# Refining a minibinder against a bacterial nucleoside triphosphate pyrophosphatase

The target was a bacterial nucleoside triphosphate pyrophosphatase, an enzyme that hydrolyzes nucleotides. Its binding site lay mostly on helices, with neighboring loop and strand residues.

Target sequence: MSFVSAPLVLASGSSARRQMLEAVGLDPIIAPAAVDEDEVKASCKQAGLTAAETAEALAETKAQRVAAKYPDHYVLGCDQIMSLSVTGEETRWFDKPKDANDLKNHLETISGKTHHLETAAVLLYRGARIWHQVTRPALTVRRLSPEFIDAYIAAGGDDLLACVGGYQIEGLGPHLFTRIEGDEFSIRGLPLLALLGFLRDRNVVPG

The starting binder had 71 residues and met this site with two helices: MKKEKEILKKLYDILFAYFARNLLKYRKAIAEELEKKGGLDPSEADKRADKILSKIFQEFWKEYDEIFEEE

Modelled complex:
Amino acid sequence: MSFVSAPLVLASGSSARRQMLEAVGLDPIIAPAAVDEDEVKASCKQAGLTAAETAEALAETKAQRVAAKYPDHYVLGCDQIMSLSVTGEETRWFDKPKDANDLKNHLETISGKTHHLETAAVLLYRGARIWHQVTRPALTVRRLSPEFIDAYIAAGGDDLLACVGGYQIEGLGPHLFTRIEGDEFSIRGLPLLALLGFLRDRNVVPG
Amino acid sequence: MKKEKEILKKLYDILFAYFARNLLKYRKAIAEELEKKGGLDPSEADKRADKILSKIFQEFWKEYDEIFEEE
Repeated sequence: MSFVSAPLVLASGSSARRQMLEAVGLDPIIAPAAVDEDEVKASCKQAGLTAAETAEALAETKAQRVAAKYPDHYVLGCDQIMSLSVTGEETRWFDKPKDANDLKNHLETISGKTHHLETAAVLLYRGARIWHQVTRPALTVRRLSPEFIDAYIAAGGDDLLACVGGYQIEGLGPHLFTRIEGDEFSIRGLPLLALLGFLRDRNVVPG
Repeated sequence: MKKEKEILKKLYDILFAYFARNLLKYRKAIAEELEKKGGLDPSEADKRADKILSKIFQEFWKEYDEIFEEE
């Protein structure tokens, strides 16, 4: 038996989120949600929602998509949008890079700037939303040479394409930054400390 | 038939996206009405709004799966 025995479903295919939950003993069922995320995100942006609001809506819709199949489980939905706000420009949103060339463009765009990882988590239980959290880590990227970017992409490989922003803070990602404000779990895609706090308050995990 | 079903599925996805983009606004509006006209305190109004919206999601996905997918 695990340190924590909780009936938890992760409505996400993210290995980083799964690994974080497993490391703290939650042992989730993995059930990626079948939602047209691009359509929802485009619609949210057209309606003038912030990246944070959009991440919350996406996290909730993914949890709701899965919840009917798991009526007796806590269902966790998550989403993360990288946002870049430059004075005088509209806020730009980034999702996972589509390929290595797209990753290079992402890194060139954030080079020398501060961006945010709009990170949302939503928890459903017995057909109702019972908790949500949005966090917004700030990451300041040093100026990146073209040579460094090429070496970074080569060393990190395809795993970088699975991450919003194209970096893994638990891996080579620290080489990109001069300053990080916010918790590492949120950067990796899950506001884990807040989730555990909520579960403790509900006696789902040891107090 | 497959083409028509694919078109219909896309239309449902678009409809869902319109609902999803208004989710926070609907939650706020529902909770405010429950406080103002229903007499609920803010915490209870929020919980009730969450239940109402979750029920709408459940009915949408039930209909969607009946049309397009089997469980």

All structures and outcomes here came from prediction, not from experiment. Each mutant was built from the working design, the best so far, and compared with it.

## 1. F16L+R21K

On the binder's first helix, F16 lay against target V40 and T61, while R21 hydrogen-bonded to target S43 and touched C44 and A47. Replacing both was predicted to be neutral. Lysine lost the hydrogen bond, leucine kept only T61, and binder I14 left target E39, suggesting that these contacts were dispensable.

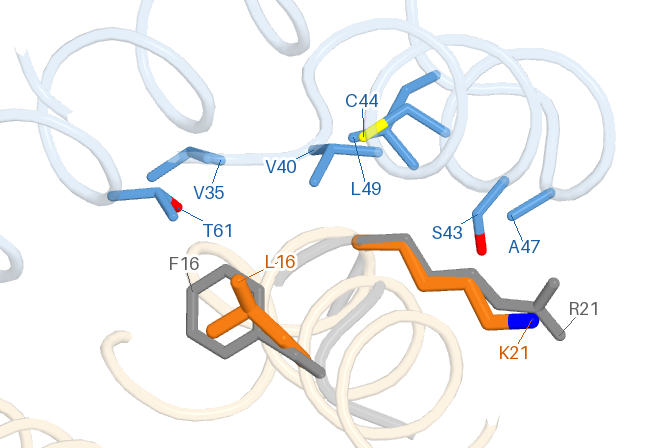
F16L+R21K near target V40, S43, C44, A47 and T61, with old side chains gray, new ones orange and target residues blue. These views use one predicted model apiece and draw its polar contacts as dashes; the text goes by what most predictions agree on, which may be fewer bonds.

## 2. W61T

On the binder's second helix, W61 rested against target V35 and R65. The threonine mutant ranked worse. It kept only R65, which binder Y64 now also touched, and binder F16 lost target V40. A small polar side chain probably could not replace the ring's broad surface.

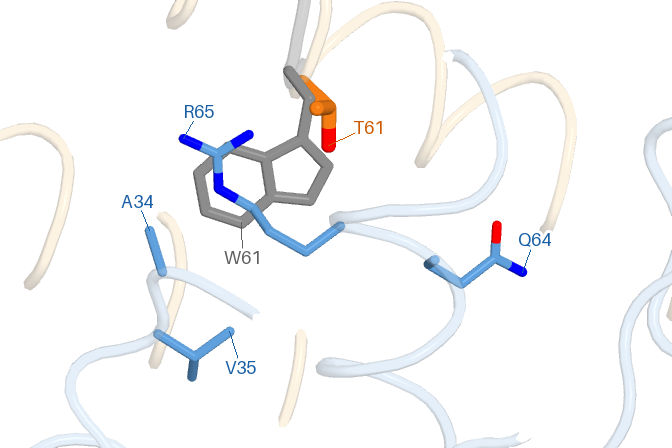
W61T beside target V35, Q64 and R65.

## 3. A17M+R27M+F57D

Binder A17 sat against target E39 and V40, with a backbone hydrogen bond to S43. Binder R27 paired with target E60 and touched R129, and F57 covered target T61 and Q64. This mutant ranked far worse, and the model could not place it reliably. Crowding, a lost salt bridge or a buried charge could each have been responsible.

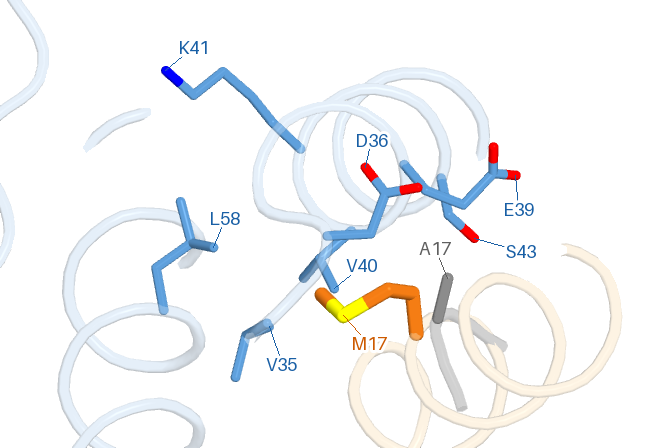
A17M, overlaid on the earlier pose, near target E39, V40 and S43.

## 4. S54G

S54, in the binder's second helix, hydrogen-bonded to target Q64. Glycine was expected to enhance affinity, and this mutant became the working design. It only grazed target Q64 and G127, and binder W61 lost target V35. The contacts did not explain the gain, though removing the side chain may have let the helix settle more comfortably.

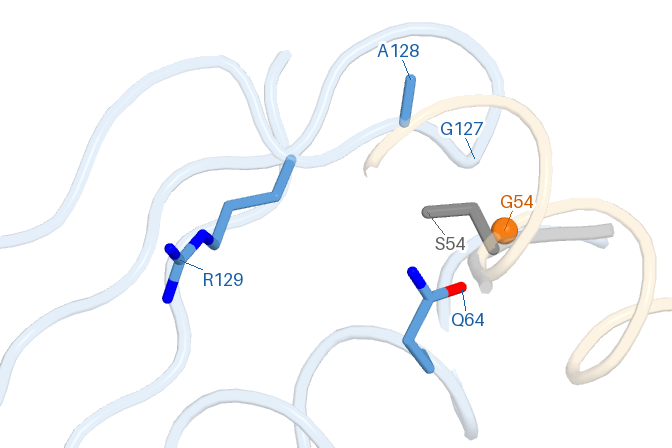
S54G near target Q64, G127, A128 and R129.

## 5. A17L+R21K+R27E

Binder A17 faced target E39 and V40, R21 lay along target S43, C44 and A47, and R27 formed a salt bridge with target E60. The combination was predicted to be strongly deleterious and gave no dependable pose. R21K had been tolerated earlier, so suspicion fell on leucine's bulk and on placing glutamate opposite the acidic E60.

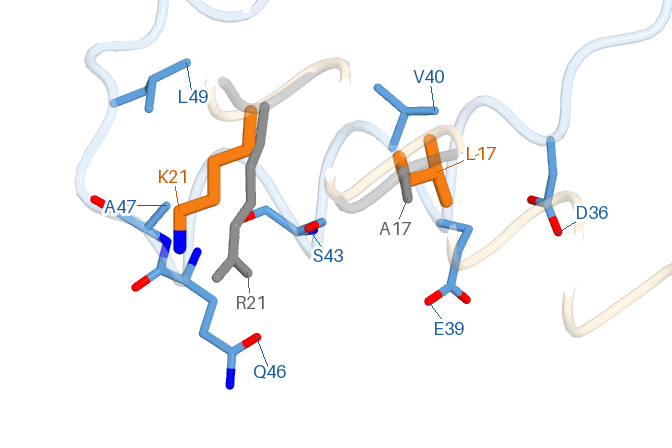
A17L+R21K, overlaid on the earlier pose, near target E39, V40, S43 and A47.

## 6. L24R+D65N

Binder L24 touched target E53 and E56, and binder D65 paired with target R65. The replacements left the ranking about level and were not kept. Arginine formed a salt bridge with E53 but lost E56, asparagine hydrogen-bonded to R65, and binder W61 regained target V35. Gaining one ion pair while losing another may have evened out.

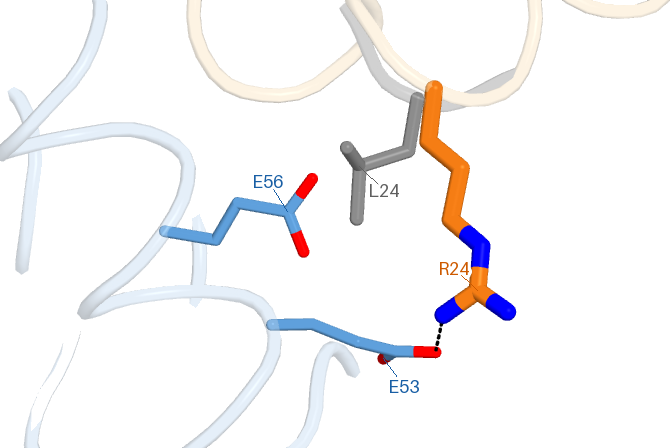
L24R beside target E53 and E56.

## 7. R27S+W61R

Binder R27 bridged to target E60, and W61 leaned on target R65. The mutant came out far behind in the prediction, with its placement uncertain. Serine could not supply the salt bridge, and the new arginine may have been repelled by R65. Every mutant lacking R27 had fared very badly, but always with other replacements present.

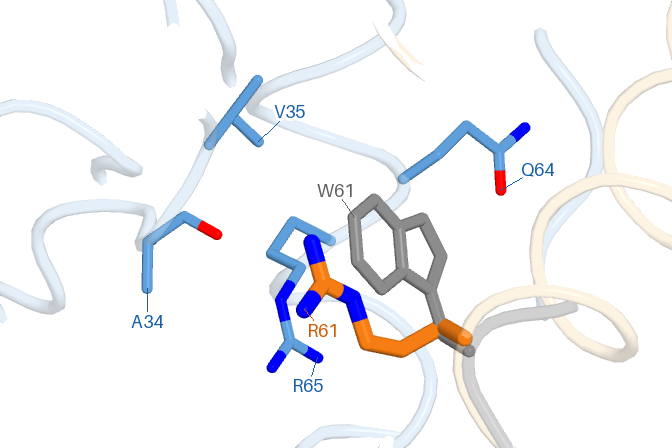
W61R, overlaid on the earlier pose, near target V35, Q64 and R65.

## 8. L23R+F57D+W61F

Binder L23 touched target E60, F57 covered target T61 and Q64, and W61 met target R65. Together, the replacements were expected to hurt. Arginine paired with E60, phenylalanine reached Q64 and R65, and binder Q58 gained hydrogen bonds to target Q64 and A68. However, aspartate lost T61, and binder F16 and A20 left target V40. The new polar contacts apparently did not repay the lost packing.

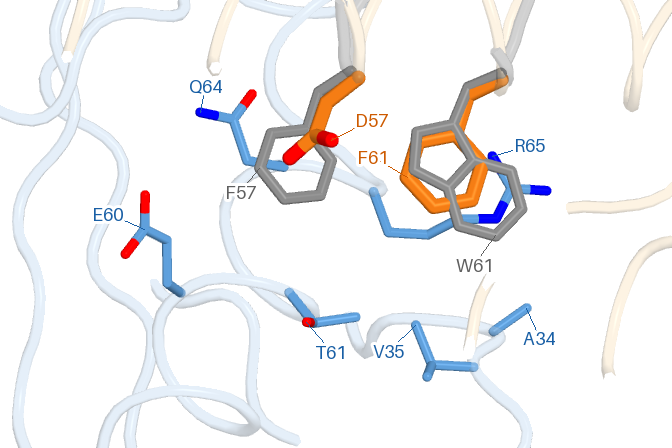
F57D+W61F near target E60, T61, Q64 and R65.

## 9. L24M+D50N

Binder L24 lay against target E53 and E56, while D50, on the second helix, formed a salt bridge with target R129. This mutant ranked better and became the working design. Methionine kept both glutamate contacts, and asparagine traded the salt bridge for a hydrogen bond to the R129 backbone. An amide, which can donate hydrogen bonds, may have suited that strand, but neither replacement was tested alone.

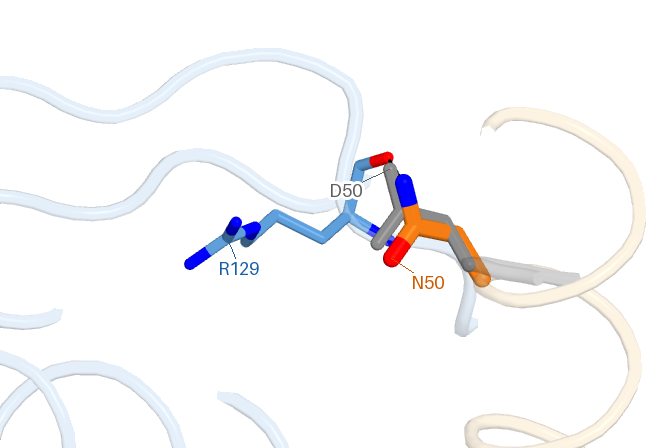
D50N beside target R129.

## 10. I14K+W61F

Binder I14 touched target E39, and W61 rested on target R65. The prediction showed no clear change, so the working design stood. Phenylalanine contacted target Q64 and R65. Lysine only brushed E39, and binder K10 lost its salt bridge there, so the added charge seemed to buy nothing.

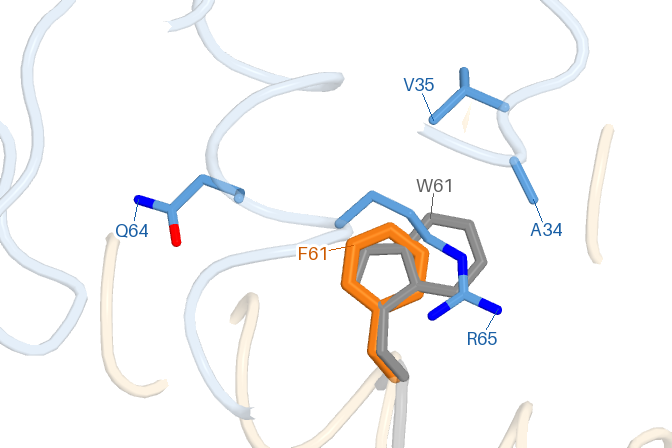
W61F near target V35, Q64 and R65.

## 11. W61F

Binder W61, lying against target R65, was now replaced alone. Phenylalanine was predicted to be neutral and was not adopted here. It touched target Q64 and R65. Given the earlier threonine result, this position appeared to favor a ring without requiring tryptophan.

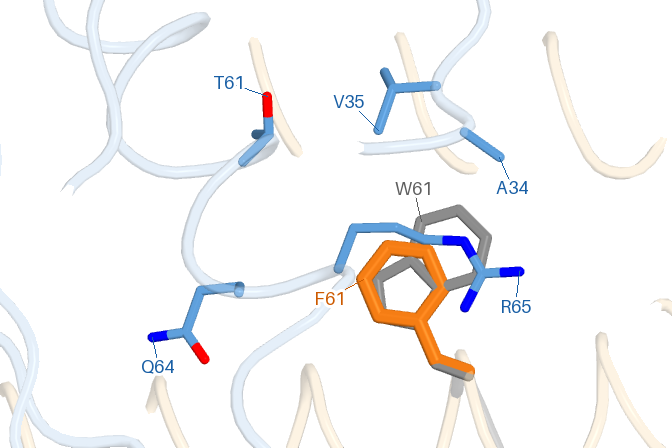
W61F alongside target T61, Q64 and R65.

## 12. K10L+W61Y

On the first helix, binder K10 formed salt bridges with target D36 and E39; on the second, W61 met target R65. The pair of replacements was expected to reduce affinity. Leucine found no stable partner, and binder D13 stopped resting on D36. Tyrosine made the same contacts as phenylalanine, so the lost charge was the likelier cause, although the hydroxyl could not be ruled out.

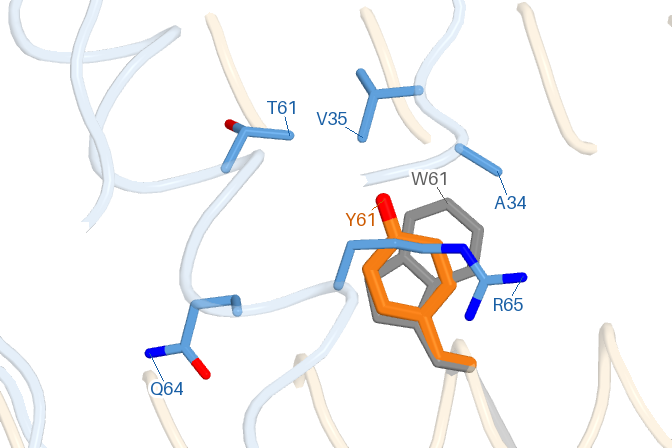
W61Y near target T61, Q64 and R65.

## 13. F16L+R21A+W61F

Binder F16 touched target V40 and T61, R21 spanned target S43, C44 and A47, and W61 lay on target R65. This mutant came out ahead in the prediction and became the working design. Leucine kept T61, alanine kept S43 and C44, and phenylalanine met Q64 and R65. Binder Q58 gained a hydrogen bond to the target R126 backbone. Smaller side chains may have allowed a better fit. R21A was the only new replacement, but the gain could have required the combination.

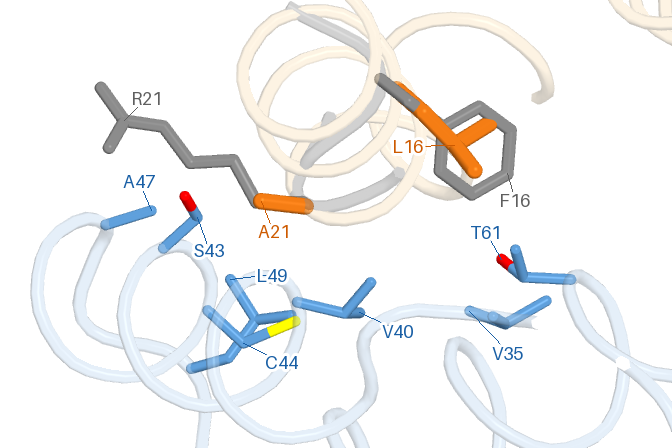
F16L+R21A near target V40, S43, C44, A47 and T61.

## 14. I14K

Binder I14, next to target E39, was replaced on its own. The mutant ranked about the same and was set aside. Lysine touched E39 without forming a salt bridge, while binder K10 lost its bridge to that residue and Q58 its bond to target R126. The two lysines may have competed for space around one glutamate.

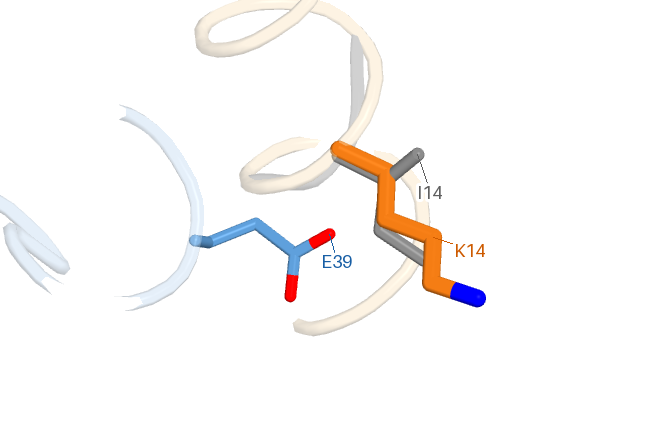
I14K beside target E39.

## 15. E71D

E71, in a loop at the binder's C-terminus, had no lasting contact with the target. Aspartate was predicted to make no difference and was not kept. It also stayed clear of the target, which probably explained the result.

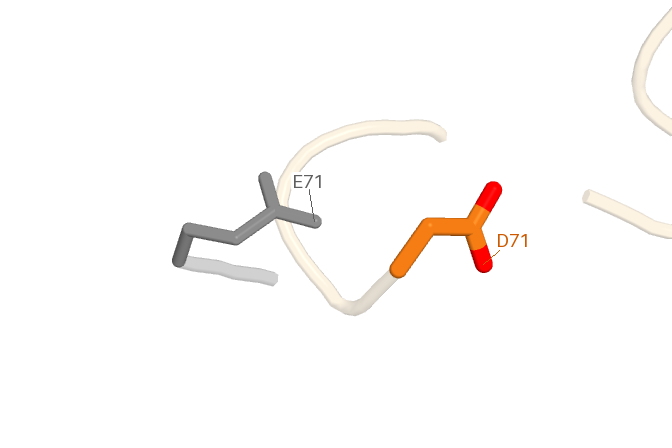
E71D, with the old binder overlaid on the new pose and no target residue close enough to draw.

## 16. D13S+F57N+F61T

Binder D13 sat against the like-charged target D36, F57 covered target T61 and Q64, and F61 met target Q64 and R65. The mutant was expected to hurt badly. Serine and threonine made only glancing contacts, and asparagine kept just Q64, although binder A20 reached target T61. Losing both rings probably outweighed any relief from charge repulsion.

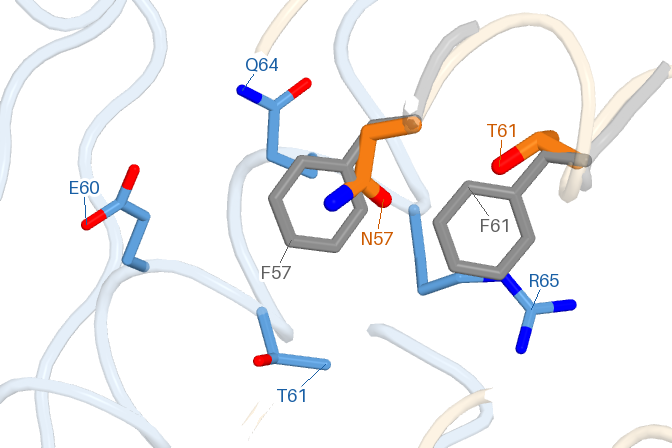
F57N+F61T near target E60, T61, Q64 and R65.

## What the predictions favored

The best design was mutant 13, carrying F16L+R21A+L24M+D50N+S54G+W61F. It ranked far better than the start and had a confidently modeled interface.

Final sequence: MKKEKEILKKLYDILLAYFAANLMKYRKAIAEELEKKGGLDPSEADKRANKILGKIFQEFFKEYDEIFEEE

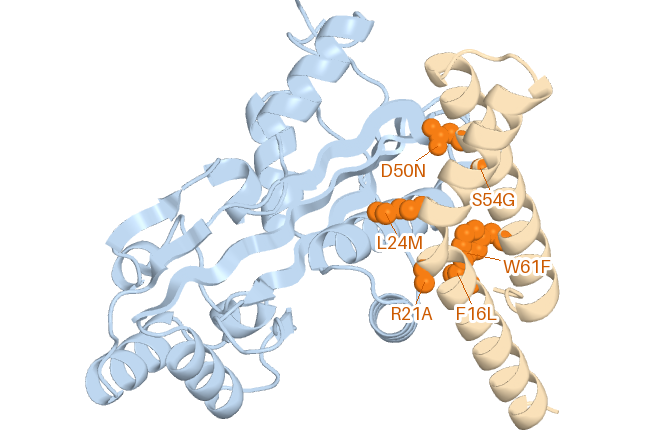
The final complex, with the target pale blue, the binder pale orange and side chains that differ from the start as orange spheres.

The predictions favored aromatic side chains at binder positions 57 and 61, covering target T61, Q64 and R65. They also favored positive charges at binder 10, facing target D36 and E39, and at binder 27, facing target E60, along with a small residue at binder 17 against target E39 and V40. Of these positions, only 61 was varied alone.

Glycine was preferred to serine at binder 54. Leucine at 16, alanine at 21, methionine at 24 and asparagine at 50 were favored as parts of combinations, the last bonding to the target R129 backbone.

The changes to avoid, judging by the predictions, were polar or charged substitutes for the two rings, bulk at binder 17, and removal of either key positive charge. Extra salt bridges from binder 23 or 24 brought no evident gain in the combinations tried.